A nanobody against a Brachybacterium DUF1795 protein

One glutamate stands out on today's target, a DUF1795 domain-containing protein from Brachybacterium. It sits on a helix, where the CDR1 and CDR3 loops of our starting nanobody converge. Every structure and outcome here comes from a prediction model, and nobody has measured binding.

Here is the target: MTTATRTVTVQDPESTVPPMALDLPAGWVEVADAGPVLGAFSDARSLDPGIASNATLTAVPLAAGTDLEAWQSVVREEQLSTLPDLQVIEDRRLDTDDGTAQWHDSSVMTDPNGATLLVRRWSRVVPGIGLTLTLTTLPTVDARHGELFDGLAASWRLGASPRNGDSDARS

And here is the starting nanobody: EVQLVESGGGLVQPGGSLRLSCVGSGRTFRLYTVGWYRQAPGQEPEFLARINSFGRTTYADSVKGRFTISRDLAKSTVYLQMDYLKPEDTAVYYCNAELGFLNVDAWGQGTQVTVSS

Predicted complex (target, then binder):
């Protein structure tokens, strides 16, 4: 029996990063020890050897007044200085159905073992914080299942931070 | 490209203290999560501590209470303060910096710490 999607929620109660939700595709699971990222998710049904498709949510602090395009300019500079073999496929602003501005970029790179990876990122800004959803996969997987990854990104949504502002809201 | 330079290793007696430094290049270093790892001969590498770009720290159980990671953004430096050192802390210590939204990391060349009588 296959279920369609399952909603997961990511929350860091000790920061101002807003809670986030995603609708995971069937067969995807949350990775228990996410390390330095806010959330990590992986396709547990991958049949191919090598990398399973995976997604991460990250947050970084931004200087006051930094908007989406200014932040993506910093990201682009860092990409070019750090990843000399990177080939950019797409790098553009998206307007989402809910009116939230996002940035999408897609690129290919070679990992240390010589495999070609495809990385897609969706980025957005809230005050003082840059948020990124990063998908890492294989080019052949993206060619066959790109609509599934678009659906994952479209499900990415934000909420209010419950501990930093709302615990005192009844006053 | 981010470059990392470790310093502060050396020979110290058991019970002593040492502070390691990891200096990062580039104006984006402040966005990186920085961690310390060590590897003794014949052993697997061991995670010790990390500090993210918001200042949140994480420690391995083996060093909690004895090691403290900290970060000076103005000096582009991450420190590992090591107290109450034991002979089993003898290893090469490595600094690692990760930038998760780009799937990149960098490693330093390592600095030797030797704890012996």

Numbering is sequential along each chain, with no antibody scheme. That glutamate is target Glu78, and beside its helix lie strands carrying Val60, Pro61 and Arg121. Substitutions are always in the nanobody, and we compare each variant with the incumbent, the best design so far.

1. We begin with Arg27 to Val in CDR1 and Phe54 to Pro in CDR2. Predicted affinity falls sharply. Arg27 forms a salt bridge with target Glu77, while Phe54 rests on target Val17, Ala59, Val60 and Pro61. The variant has no reliable placement; losing both charge and ring may explain that, but we cannot divide the blame.

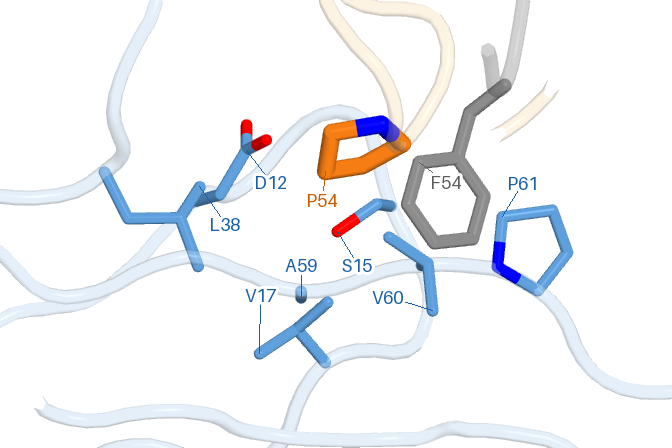
Phe54 to Pro near target Val17, Ala59, Val60 and Pro61, with the old side chain gray, the new orange and the target blue. Each close-up shows one of several predicted models, with close polar atoms joined by dashes; the text counts only contacts that most of the models share.

2. Next is Phe101 to Pro, in CDR3, and predicted binding is weaker. The phenyl ring lies against target Val60, Val75 and Thr132. With proline the model cannot settle on a pose, perhaps because proline constrains the backbone and removes its amide hydrogen.

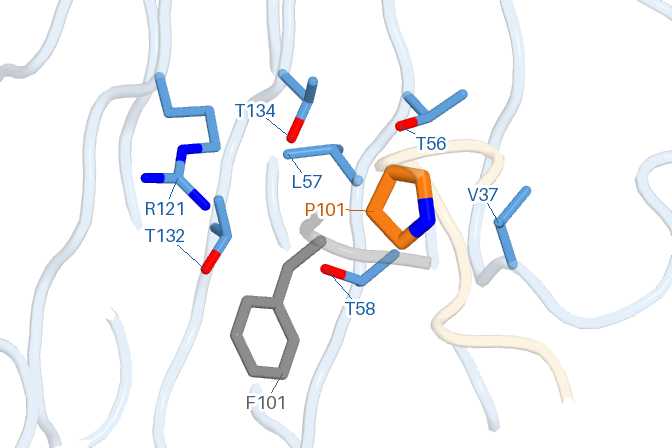
Phe101 to Pro, overlaid on the earlier pose, near target Thr58, Arg121 and Thr132.

3. Arg27 to Leu with Tyr32 to Asn comes out behind in the prediction. These CDR1 positions supply the salt bridge to target Glu77 and a hydrogen bond to Glu78. The new pose is uncertain, but leucine has no charge, and asparagine is probably too short to stand in for tyrosine.

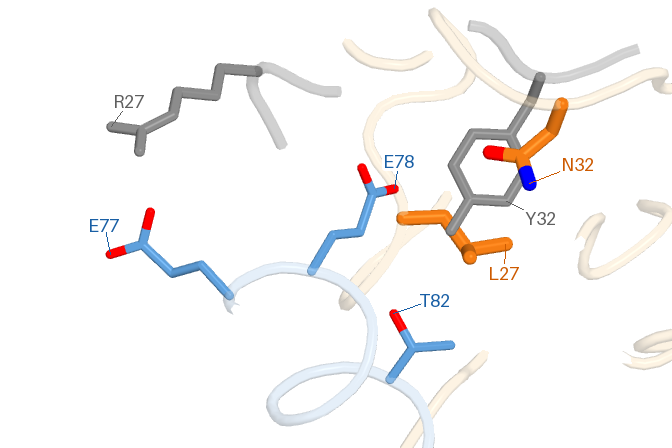
Arg27 to Leu and Tyr32 to Asn beside target Glu77 and Glu78.

4. Now take Arg30 to Trp in CDR1 and Gly100 to Ser in CDR3. Predicted affinity rises. Neither residue at 30 touches the target consistently, and serine merely brushes target Val37 as well as Thr58. Elsewhere, binder Leu31 meets target Val60, and binder Phe54 and Arg56 reach target Thr16, so the benefit may be indirect. This becomes the incumbent.

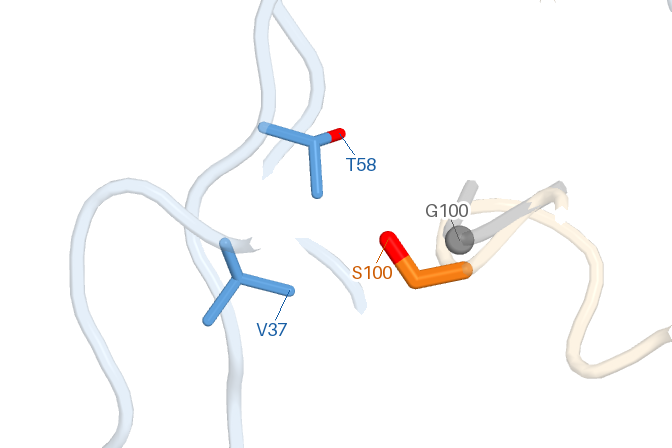
Gly100 to Ser beside target Val37 and Thr58.

5. We combine Phe54 to Leu, Phe101 to Arg, Asn103 to Gly and Val104 to Glu. The variant is predicted to bind far more weakly. Both rings had covered the patch around target Val60, Asn103 had hydrogen-bonded to target Thr136, and Val104 had touched target Leu83. No dependable pose emerges; putting charges against nonpolar surface is one plausible cause.

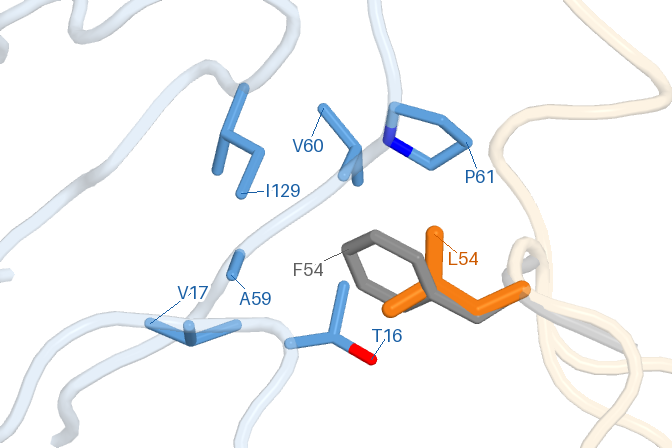
Phe54 to Leu, overlaid on the earlier pose, near target Ala59, Val60, Pro61 and Ile129.

6. With Leu31 to Trp in CDR1 and Asn103 to Leu in CDR3, predicted binding is stronger. Leu31 touches only target Val60, whereas the broad indole also reaches Trp71, Val74 and Val75 on the helix. Leu103 exchanges the hydrogen bond with target Thr136 for packing against Met109 and Val119. Binder Phe101 gains a backbone hydrogen bond to target Arg121, although CDR2 lets go of Thr16. Either substitution could help by burying nonpolar surface, and we keep both.

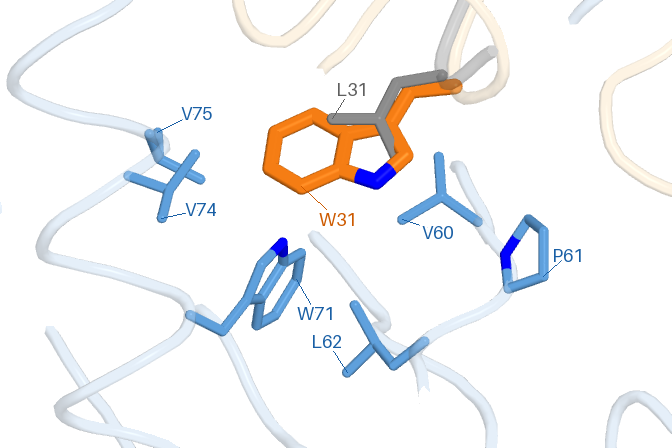
Leu31 to Trp among target Val60, Trp71, Val74 and Val75.

7. Ser100 to Pro, on its own, is predicted to be helpful. Serine's hydrogen bond to target Thr56 gives way to a ring nestled against target Pro36, Val37 and Thr58. Nonpolar packing seems to suit this spot, and proline may also steady CDR3. Pro100 joins the incumbent.

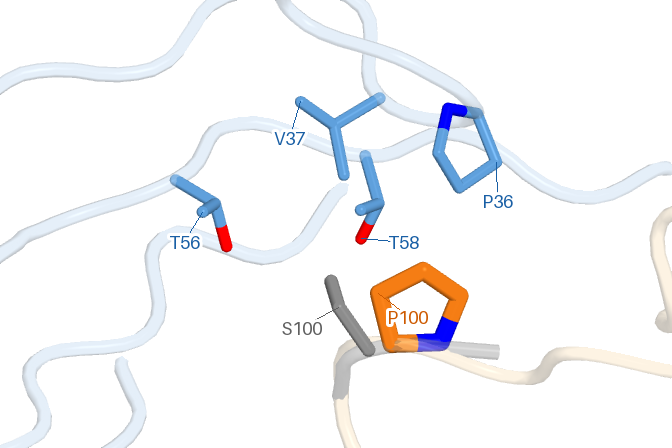
Ser100 to Pro beside target Pro36, Val37, Thr56 and Thr58.

8. For Tyr32 to Met with Phe101 to Leu, predicted affinity falls. Methionine cannot replace tyrosine's hydrogen bond to target Glu78 and finds no lasting partner. Leu101 holds the backbone bond to target Arg121 and touches Thr132, but loses Val60 and Val75. Either loss could matter, and new contacts from binder Arg27 to target Val74 and Glu78 apparently do not compensate.

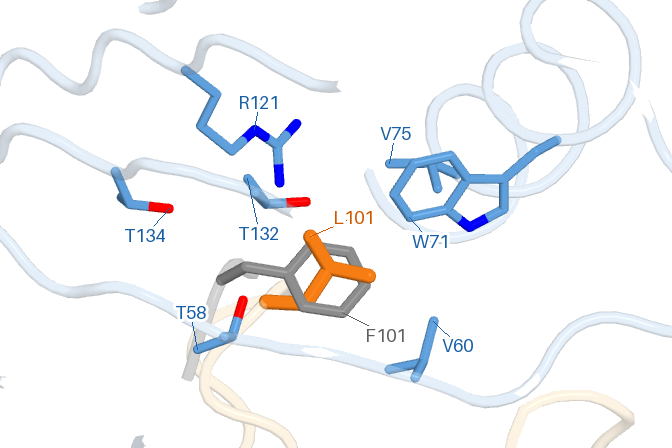
Phe101 to Leu near target Val60, Val75, Arg121 and Thr132.

9. Phe101 to Val with Leu102 to Gln comes out far behind in the prediction. In the incumbent, Phe101 spans target strands and helix, while Leu102 leans on target Glu78 and Gln79. The variant cannot be placed with confidence. Valine's branching might strain the loop, or polar glutamine might pack poorly.

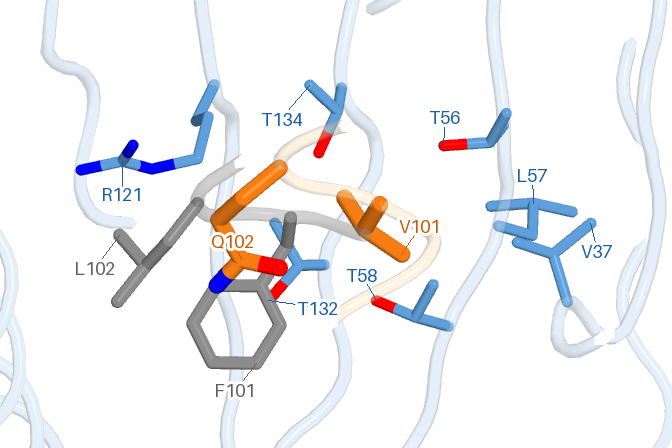
Phe101 to Val and Leu102 to Gln, overlaid on the earlier pose, near target Arg121, Thr132 and Thr134.

10. Now we make Ser53 to Gly, Arg56 to His, Phe101 to Ser and Val104 to Ile. The variant is predicted to bind more tightly. Gly53 only grazes target Pro61, where serine had packed. His56 gives up salt bridges to target Asp12 and Glu14, but still touches Glu14 and hydrogen-bonds to Thr16. Ser101 loses target Val60 and Val75, retaining Thr132 and the backbone bond to Arg121. The longer Ile104 settles onto target Thr82, and binder Leu102 reaches Arg121. The contacts single out no cause, but the ring at 101 is dispensable in this setting. All four carry forward.

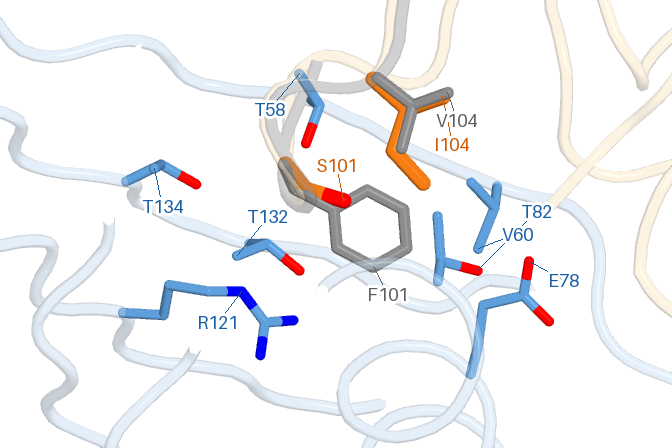
Phe101 to Ser and Val104 to Ile, with target Val60, Thr82, Arg121 and Thr132.

11. Thr28 to Ile with Ser101 to Met is predicted to be harmless, though no improvement. Ile28 still touches target Glu78 but cannot hydrogen-bond to it, and binder Tyr32 loses its bond there too. Met101 extends to target Val60, Trp71 and Val75. Added packing may offset the lost polar contacts, and the incumbent stays.

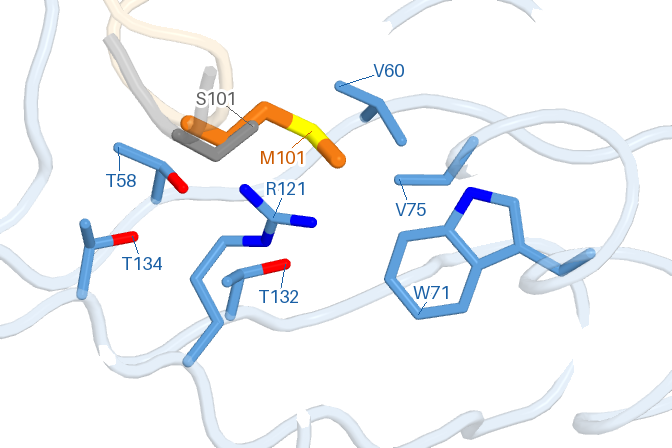
Ser101 to Met near target Val60, Trp71, Val75 and Thr132.

12. With Phe54 to Leu and His56 to Lys, predicted affinity is about level. Leucine keeps target Pro61 and Ile129 but releases Thr16, Ala59 and Val60. Lysine trades histidine's contacts for a salt bridge to target Asp12, and binder Arg50 picks up target Gly35 and Pro36. CDR2 seems to have some latitude, but we keep the incumbent.

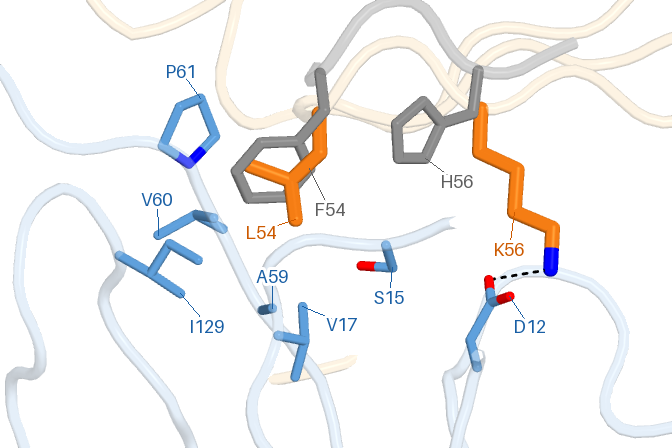
Phe54 to Leu and His56 to Lys near target Asp12, Pro61 and Ile129.

13. Thr28 to Phe with His56 to Arg is predicted to be harmful. Phe28 leaves target Glu78 for Val74, while Arg56 swaps the hydrogen bond to target Thr16 for a salt bridge to Asp12. Since earlier incumbents carry Arg56, leaving Glu78 is the likelier cost, though this pair cannot prove it.

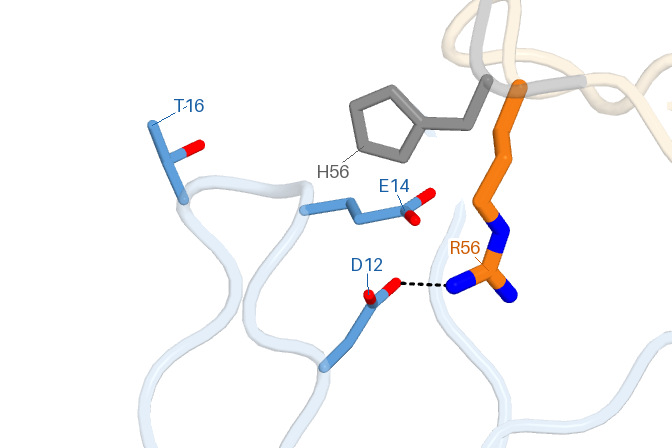
His56 to Arg beside target Asp12, Glu14 and Thr16.

14. We try Trp31 to Ala, Thr33 to Ser, His56 to Tyr and Ser101 to Arg. Predicted binding is much weaker. Alanine cannot match Trp31, which bridges target Val60 and the helix and hydrogen-bonds to the backbone of Pro61. The other original residues touch target Pro36, Thr16 and Arg121, respectively. With no trustworthy pose, we can only suspect the missing indole, or a positive charge placed near Arg121.

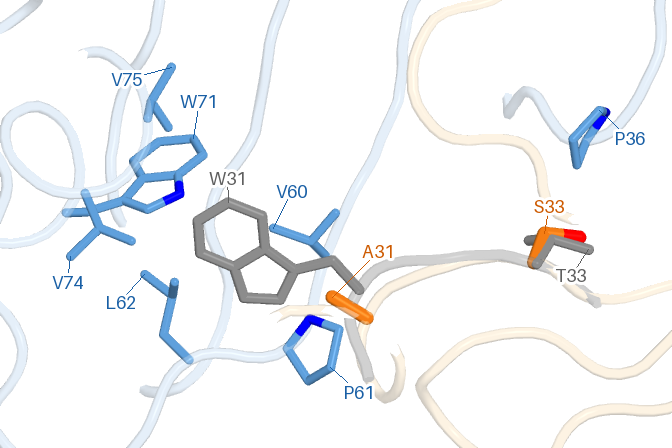
Trp31 to Ala and Thr33 to Ser, overlaid on the earlier pose, near target Pro36, Val60 and Trp71.

15. Under Thr28 to Ser, Phe54 to Val, His56 to Lys and Leu102 to Trp, predicted affinity falls steeply. The nanobody shifts: Val54 loses target Pro61 and Ile129, Lys56 moves to target Val37 and Leu38, and Trp102 exchanges target Arg121 for Leu83. Ser28 and Tyr32 no longer hydrogen-bond to target Glu78, and Trp31 loses target Trp71. A smaller residue at 54 and a bulkier one at 102 may together tip the binder out of position.

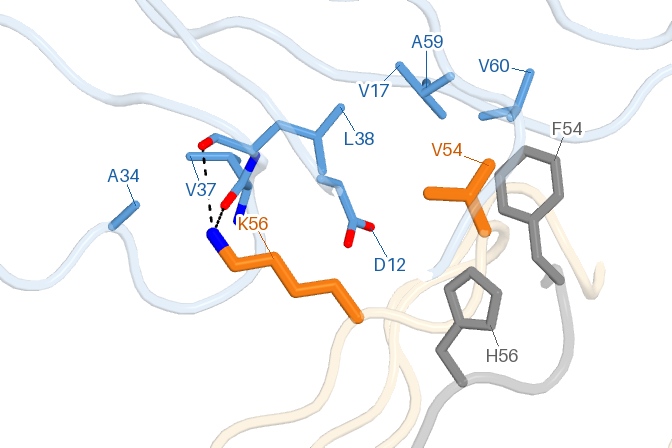
Phe54 to Val and His56 to Lys near target Val17, Val37, Leu38 and Val60.

16. Glu98 to Leu, in CDR3, leaves predicted binding essentially unchanged. Both side chains rest on target Pro36, suggesting that the charge contributes little. Binder Trp31 loses its hydrogen bond to the backbone of target Pro61 with no evident net cost. Glu98 stays.

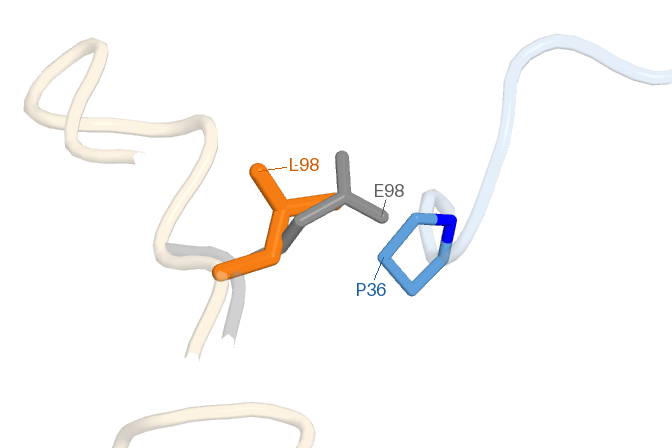
Glu98 to Leu beside target Pro36.

17. Ser101 to Gly comes out behind in the prediction. Glycine keeps the backbone bond to target Arg121 and adds another to Thr134, but no longer packs against Thr132. Binder Pro100 also slides from target Pro36 and Val37 toward Val60. Removing the side chain may make the loop too flexible to hold its place.

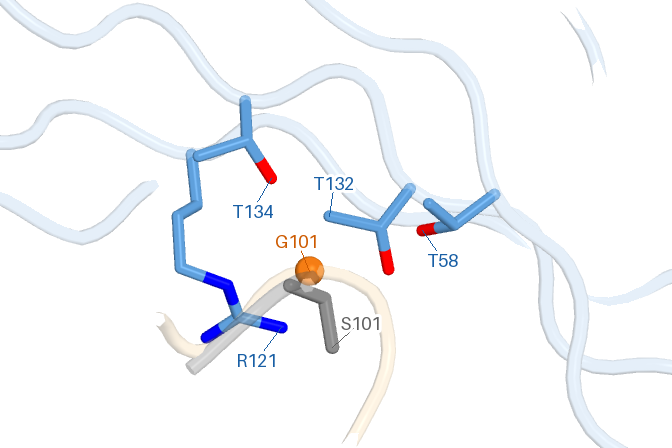
Ser101 to Gly near target Arg121, Thr132 and Thr134.

The best design overall is variant 10, far ahead of the start in predicted affinity and with a confidently modelled interface. It carries Trp30, Trp31, Gly53, His56, Pro100, Ser101, Leu103 and Ile104.

Its sequence is: EVQLVESGGGLVQPGGSLRLSCVGSGRTFWWYTVGWYRQAPGQEPEFLARINGFGHTTYADSVKGRFTISRDLAKSTVYLQMDYLKPEDTAVYYCNAELPSLLIDAWGQGTQVTVSS

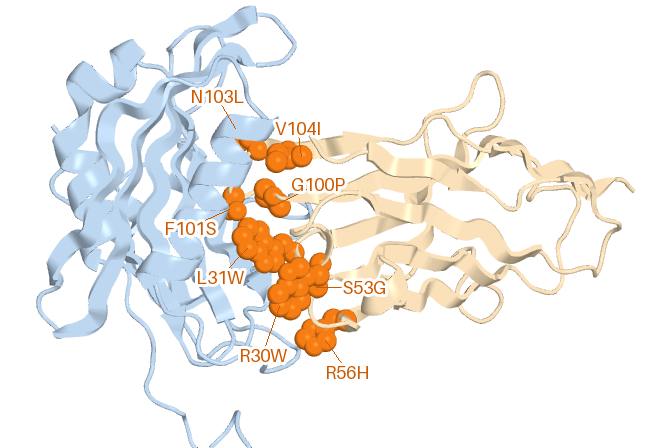
The final complex, with the target pale blue, the binder pale orange and side chains that differ from the start as orange spheres.

So what does this target want? The predictions favor a large aromatic at binder position 31, between target Val60 and the helix, and a sizeable hydrophobe at 54 over target Pro61 and Ile129. They favor Arg27 facing target Glu77, with the hydroxyls of Thr28 and Tyr32 facing Glu78. In CDR3 they favor proline at 100 against target Pro36 and Val37, followed by aliphatic side chains at 102 to 104, reaching the helix and target Met109 and Val119. Position 101 accepts serine, methionine or phenylalanine, with its backbone bonded to target Arg121, while 56 and 98 look more forgiving.

The predictions argue against proline or glycine at 101, each tested alone. Arginine at 101, small side chains at 31 or 54, glutamine or tryptophan at 102, and replacing Arg27 or Tyr32 also look best avoided, though that evidence comes only from combined substitutions.